The target is a rhodanese-like domain-containing protein from Dasania marina.

Target sequence: MKYPHVVSSVTPVQAKTLINSHDYSYLDVRTREEFSEGNVGGSVNIPLYFSIAIEEQLNNDFIADVAGVFERDSLIVVACKSGARSLAACELMLNAGFSGVVNMRGGFFGLRCDKTGAVIDKGWLDYYL

Starting nanobody binder, numbered sequentially along the chain: QVQLVESGGGLVQSGDSLRLSCTASGRTSSIFLMGWYRQAPGKRRELVADIFGNGFAVYADSVKGRFTISRDNTKDTVYLQMNSLKPEDTAVYYCNAKLEDDEPIYWGKGTQVTVSS

This is the structural model for those sequences.
């Protein structure tokens, strides 16, 4: 039995260090609508899903789109709204041979517990407006 | 005040291995980042490797596949395993650390690594 790929994760503070000091790019895998409403300056938007409403619309060309912008050894911080879609995106990218990917925990907005509202992971906006 | 003490430097032959270590003391908060930098005569100090508290590490292209950084958070110690050493690796190796509290970067005094051909 083969275990799933283990994806490395970093906090937004660690991600900023990687981007500023280690030549990492920020890949935003949110929808184009989400990206247009606010994003990290200099980031690249390649949606994992074109829509996340009731009927999700997966981007079937996601890996091809990523390969059109990045090399397989490119250093990439992958982020979404709260960390879940970007984790899935990292798994797909690792399986396709992108060896320098890391997931950003908390994503752009952060992750909160649905029941209590408590912050589980702080997001990029919790640190950097 | 954080103090960093490096050890493990020395003179070795090309192809040999060497292991550096660096222990931090006097910290008041968790260490966000520890790393190794090196400076050869007449050159700028350059990154060798950095490692975050969760074990995620990054390397300079010139050392990938040959060097491995690791840390033991219970001892506040960072290590650099240097394999397949080349004369070009000759430098003073400096340990550094940055605390979680957005404090300045702390530096060690450095340890000399010399690789003869």

The structures and binding effects described here all come from computation, and none has been measured.

Round 1 applies F32G, V58F and D101W to the starting nanobody, the initial template, and predicted affinity decreases sharply. In the template, CDR1 Phe32 rests on the target's helical Val13 and Gln14, CDR2 Val58 meets target His22, and CDR3 Asp101 has no stable partner. The variant has no reliable modelled pose, so the responsible replacement is unclear.

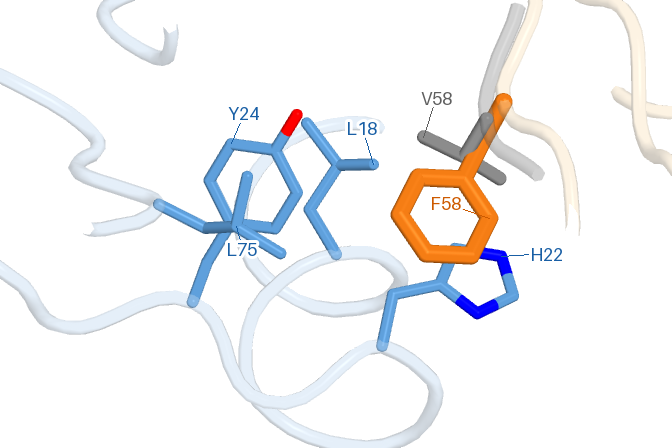
V58F near target Leu18, His22, Tyr24 and Leu75, with the old side chain gray, the new one orange and target residues blue. Throughout, dashed lines are the polar contacts of just the one model drawn; the text goes by what most predictions agree on, which may be fewer bonds.

Round 2 combines F32I, V58I and K98Y, for a large predicted loss. Isoleucine keeps position 32 hydrophobic but lacks the flat ring that lay against the target helix, while CDR3 Lys98 had no steady contact to lose. No convincing complex emerges.

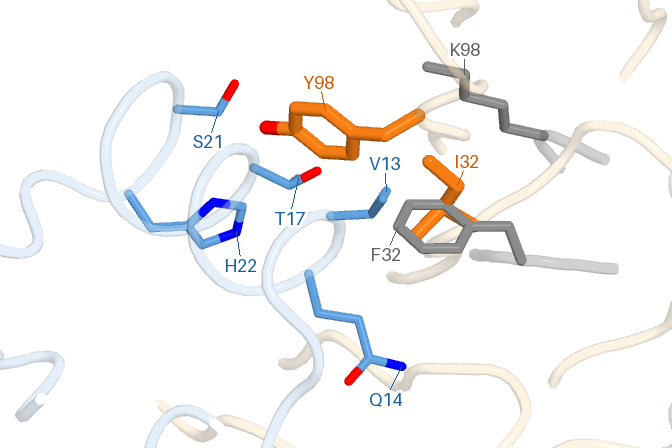
F32I and K98Y near target Val13, Gln14 and Thr17.

In round 3, F32P, F52Y and V58E are expected to reduce affinity greatly. The binder's CDR2 Phe52 packs against target Gln14, Thr17 and Leu18, where an added hydroxyl may be hard to accommodate. Proline also constrains CDR1 and glutamate adds charge, and the variant cannot be placed with confidence.

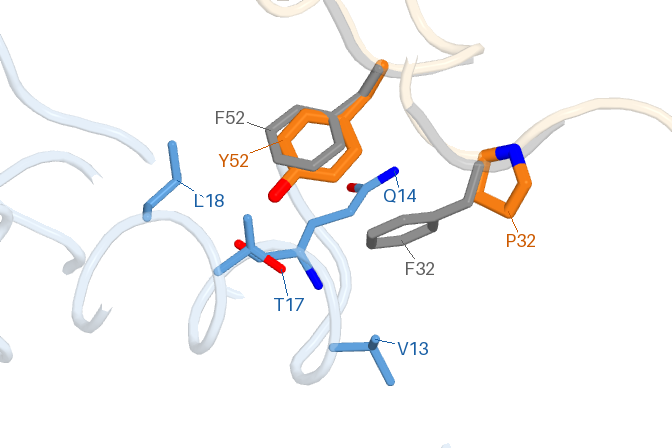
F52Y and F32P laid onto the template's pose, near target Val13, Gln14, Thr17 and Leu18.

With L33D, F52L and V58F, round 4 scores far below the template. Aspartate puts a charge where CDR1 Leu33 grazed target Thr17, and leucine offers the helix less surface than Phe52. Either could contribute, but the pose is too uncertain to tell.

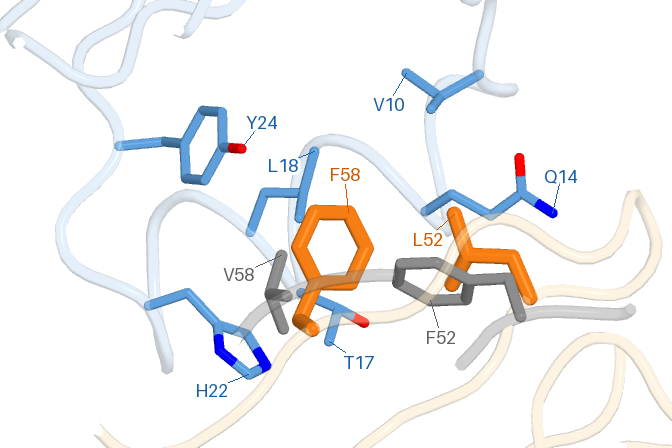
F52L and V58F near target Gln14, Thr17, Leu18, His22 and Tyr24.

Round 5 makes F52I, N54M and F56W, all in CDR2, and predicted affinity falls steeply. Methionine cannot reproduce the hydrogen bond from binder Asn54 to the backbone of target Ser9. Tryptophan may crowd the site Phe56 occupies among target Ser8, Val10, Leu18 and Val102, although no dependable pose confirms this.

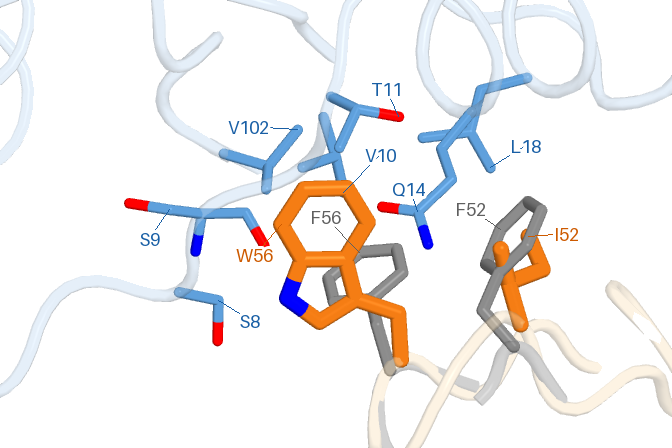
F56W and F52I laid onto the template's pose, near target Ser8, Val10, Gln14, Leu18 and Val102.

Round 6 pairs F56L with D101W and gives a large predicted loss. Leucine plausibly covers less of the target's Val10 and Leu18 than Phe56 does. With no settled binding mode, there is no sign that the new tryptophan compensates.

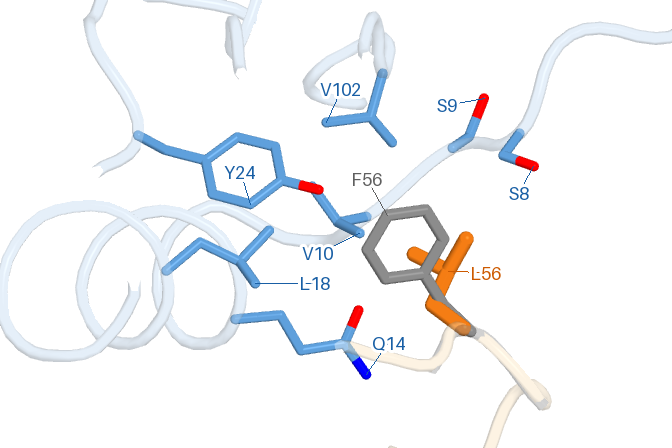
F56L laid onto the template's pose, near target Ser8, Val10, Leu18 and Val102.

F32R and D50E, in round 7, are expected to reduce affinity markedly. Arginine brings a charge toward target Val13, and glutamate lengthens CDR2 Asp50, which hydrogen-bonds to target His22. The extra reach could spoil that bond, but the variant's placement is unresolved.

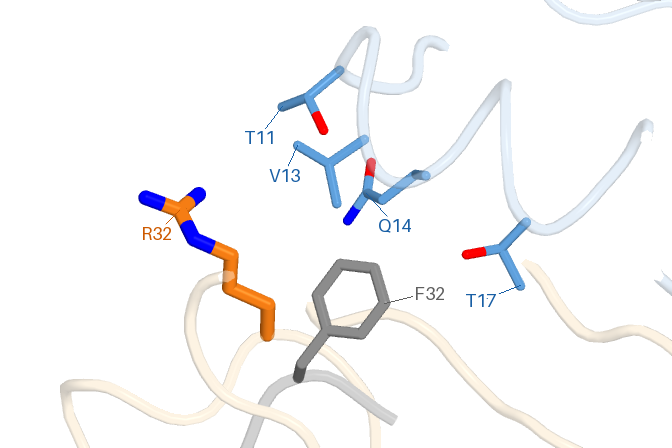
F32R near target Val13, Gln14 and Thr17.

Round 8 introduces D50Y, F52Y and V58L, and scores far below the template. Both binder residues at 50 and 58, which contact target His22, become larger, and the carboxylate is lost. Crowding is a possible cause, with no trustworthy pose to support it.

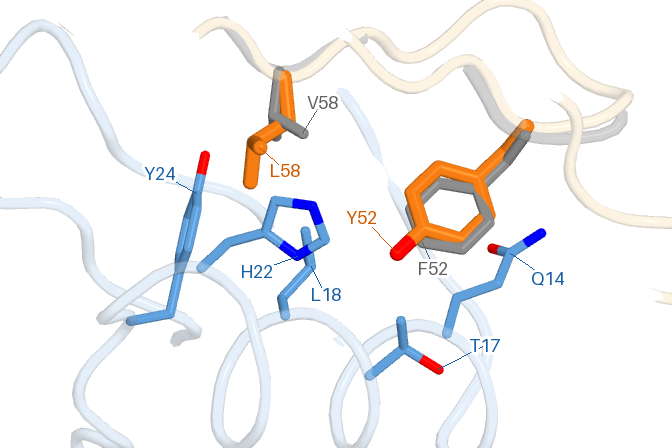
F52Y and V58L laid onto the template's pose, near target Gln14, Thr17, Leu18 and His22.

For L33F, F52R and V58M in round 9, predicted affinity drops heavily. A flexible, charged arginine seems a poor substitute for the binder ring lying on target Leu18. The other replacements may matter too, and no clear complex forms in the model.

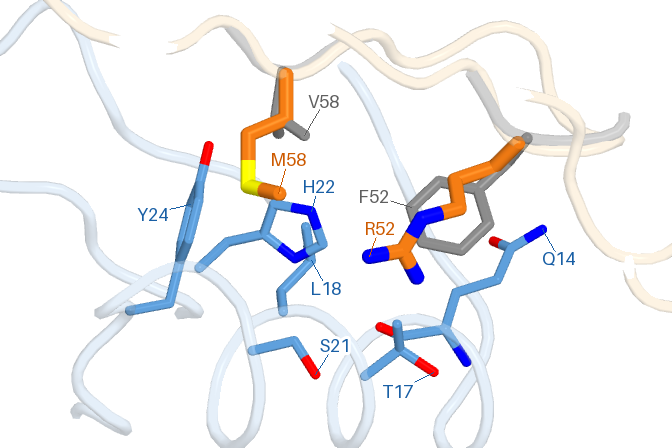
F52R and V58M laid onto the template's pose, near target Thr17, Leu18, His22 and Tyr24.

Round 10 brings together L33S, F56Q and V58F, with a large predicted loss. Two hydrophobic binder residues become polar, including the one against target Val10, Leu18 and Val102. This probably weakens packing, though the pose is again undetermined.

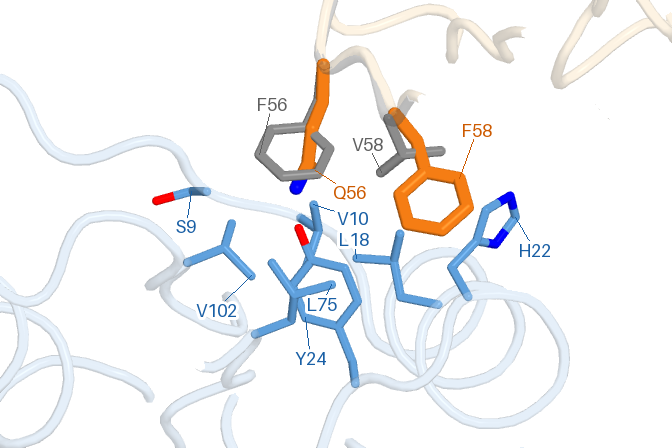
F56Q and V58F laid onto the template's pose, near target Val10, Leu18, His22 and Val102.

In round 11, V58F, D102E and E103D are expected to enhance affinity, and the variant becomes the template. Where Val58 touched only target His22, Phe58 also reaches Tyr24 and Leu75. Binder Asn54 gains a hydrogen bond to target Gln14, and binder Asp101 now meets target Val13.

The exchanged CDR3 acids have no steady contacts before or after, so the ring is the likeliest contributor, although it is not tested alone. Its presence in rounds 1, 4 and 10 suggests that those losses depend on the accompanying replacements.

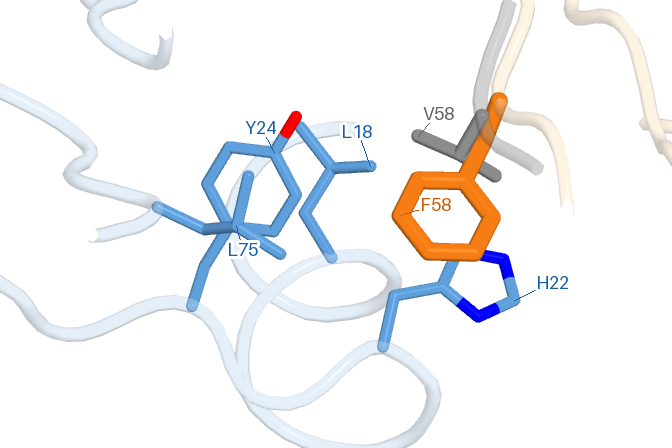
V58F near target Leu18, His22, Tyr24 and Leu75.

Round 12 applies D50T, F52H and F58Y, and predicted affinity decreases sharply. Threonine may be too short to preserve the bond to target His22, and both binder rings become more polar at sites used for packing. No reliable pose distinguishes these possibilities.

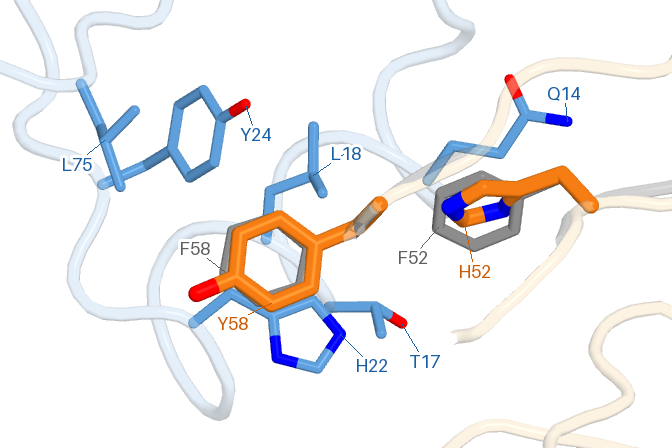
F58Y and F52H laid onto the template's pose, near target Leu18, His22, Tyr24 and Leu75.

With F52Y, N54G and F56V, round 13 scores far below the template. Glycine removes the side chain from a binder residue that bonds to target Ser9 and Gln14, while valine shrinks the hydrophobic contact at 56. The model finds no firm placement for the variant.

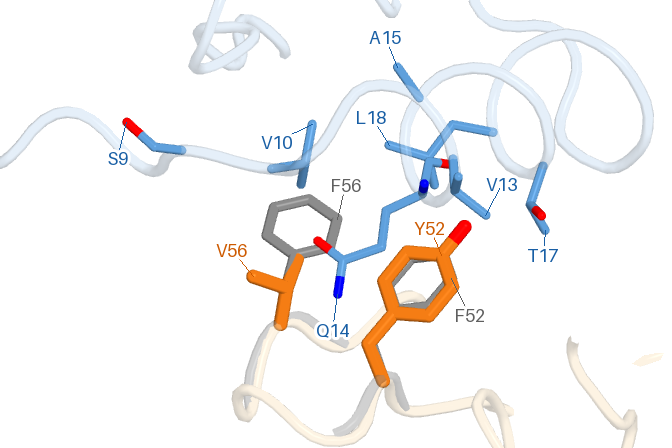
F52Y and F56V laid onto the template's pose, near target Ser9, Val10, Gln14 and Leu18.

Round 14 combines F32G, F56L and D101W for a predicted gain, and all three are carried forward. The binder shifts on the target. Asp101 had touched only target Val13, whereas Trp101 packs against Thr11, Pro12, Arg105, Asp121 and Lys122 and makes a backbone hydrogen bond with Tyr127. A broad indole suits both the proline ring and the aliphatic stems of the charged residues.

Gly32 trades the former ring's packing for a backbone hydrogen bond to target Gln14. Binder Leu33, Phe52 and Phe58 gain packing on target Thr17, His22 and Leu18, respectively. Meanwhile Leu56 only brushes target Tyr24, and binder Asn54 loses both its bonds.

These replacements appeared in different combinations in rounds 1 and 6, with large predicted losses. Removing both rings, on a template already changed in round 11, may be what permits the shift and lets Trp101 reach its site.

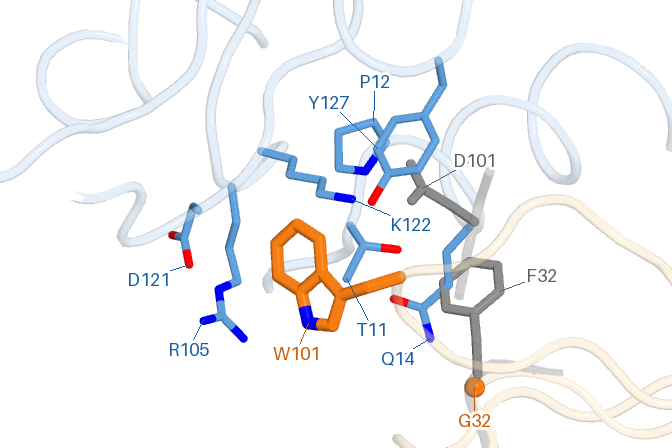
D101W and F32G, with the old binder laid onto the new pose, near target Thr11, Pro12, Gln14, Arg105 and Tyr127.

Round 15 adds G53D and P104R, and predicted affinity increases, making this the new template. CDR2 Gly53 hardly reached target Gln14, but Asp53 hydrogen-bonds to it, a natural pairing of carboxylate and amide. Binder Lys98 loses its packing on target Val13. Position 104 in CDR3 has no lasting contact either way, so the new bond is the more plausible cause, though arginine could act through loop shape.

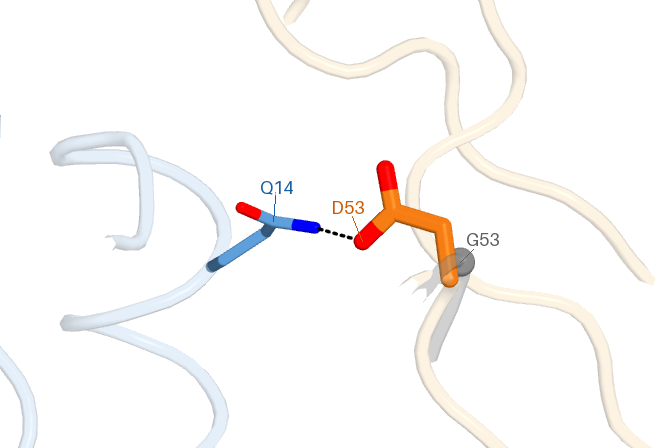
G53D near target Gln14.

F58H, K98Y and E100Q, in round 16, give a large predicted loss. In the template, Phe58 covers target Leu18, His22 and Tyr24, Lys98 hydrogen-bonds to target Thr17, and Glu100 engages target Thr11 through packing and a backbone bond. A more polar ring at 58 or the loss of the lysine's amine could each be costly, but no credible pose remains to examine.

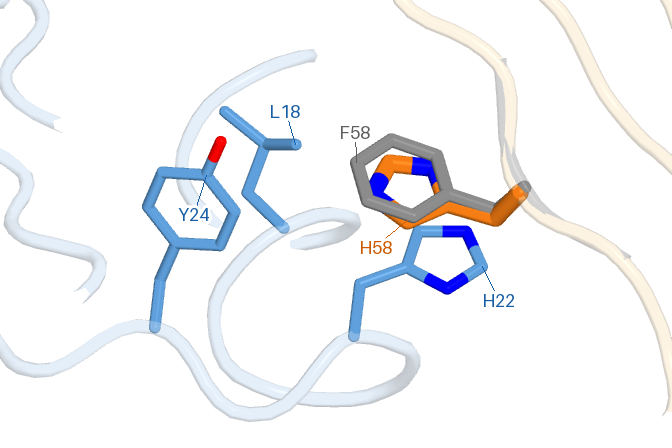
F58H laid onto the template's pose, near target Leu18, His22 and Tyr24.

Round 17 makes G32L, F58V and W101D, which are expected to reduce affinity greatly. Two large aromatic contacts revert to their small starting residues, and leucine adds bulk where the binder backbone approaches target Gln14. The absence of a well-defined pose fits a dependence on these positions without separating their roles.

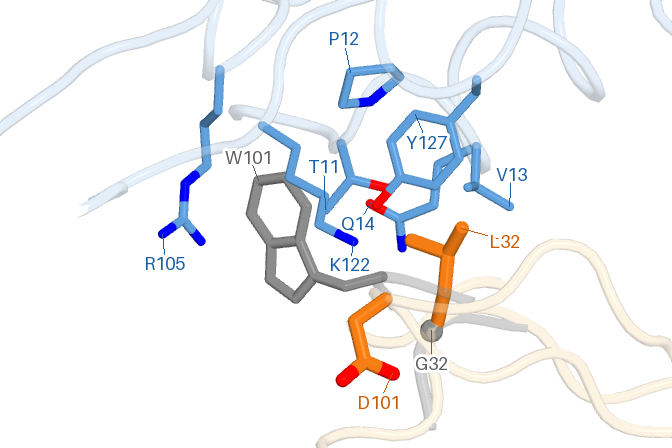
W101D and G32L laid onto the template's pose, near target Thr11, Pro12, Gln14, Arg105 and Tyr127.

Round 18 pairs L56M with L99A and scores far below the template. Met56 packs on target Val102, which Leu56 only grazed, and CDR3 position 99 stays in marginal contact with target Val13. Binder Phe52, Asn54 and Lys98 gain contacts with target Val10, Ser9 and Val13, respectively.

However, Phe52 leaves target His22, Phe58 leaves target Tyr24, and Glu100 loses its backbone bond to target Thr11. These contacts may be worth more than those gained, but the exchange does not clearly explain so large a predicted loss.

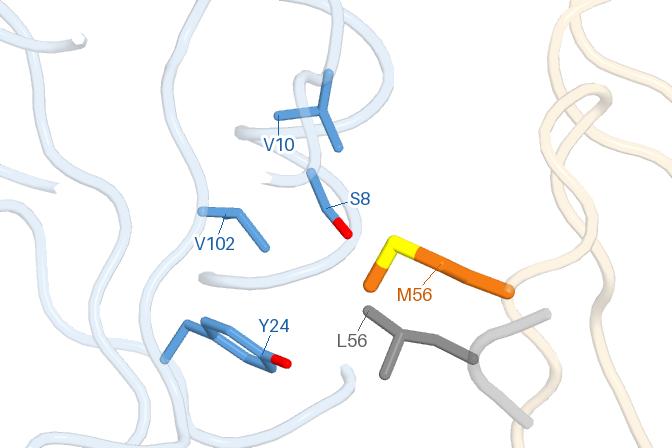
L56M near target Ser8, Val10, Tyr24 and Val102.

The best design is the round 15 template, carrying F32G, G53D, F56L, V58F, D101W, D102E, E103D and P104R. It has a confidently modelled interface and much higher predicted affinity than the start.

Final sequence: QVQLVESGGGLVQSGDSLRLSCTASGRTSSIGLMGWYRQAPGKRRELVADIFDNGLAFYADSVKGRFTISRDNTKDTVYLQMNSLKPEDTAVYYCNAKLEWEDRIYWGKGTQVTVSS

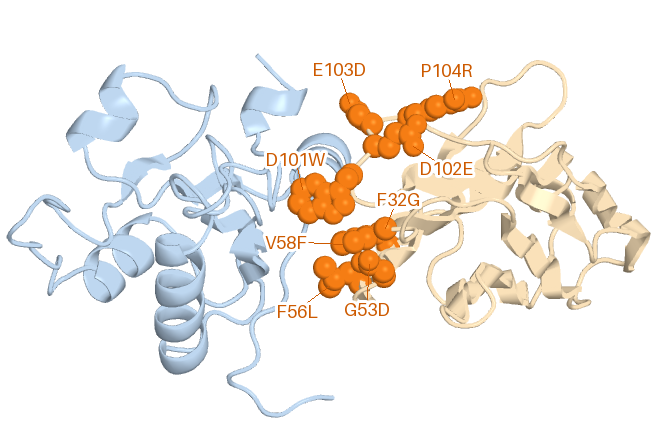
The final complex, with the target pale blue, the binder pale orange and side chains that differ from the start shown as orange spheres.

Against this target, the predictions favor aromatic packing at three binder positions: Phe52 on the helix bearing Gln14, Thr17 and Leu18, Phe58 across Leu18, His22 and Tyr24, and Trp101 among Thr11, Pro12, Arg105, Asp121, Lys122 and Tyr127. The favored pose also has glycine at 32, bonding through its backbone to target Gln14, and leucine at 33, against target Thr17.

Polar binder residues complete the modelled interface. Asp50 bonds to target His22, Asp53 to Gln14, Lys98 to Thr17 and Asp103 to Tyr128, while Glu100 makes a backbone bond with Thr11.

The predictions argue against replacing Phe52 or Asp50, making the ring at 58 more polar, or shrinking Trp101. They also argue against transferring the changes at 32, 56 and 101 piecemeal. Since every round changes several residues, these preferences are firmer for the combinations than for any single position.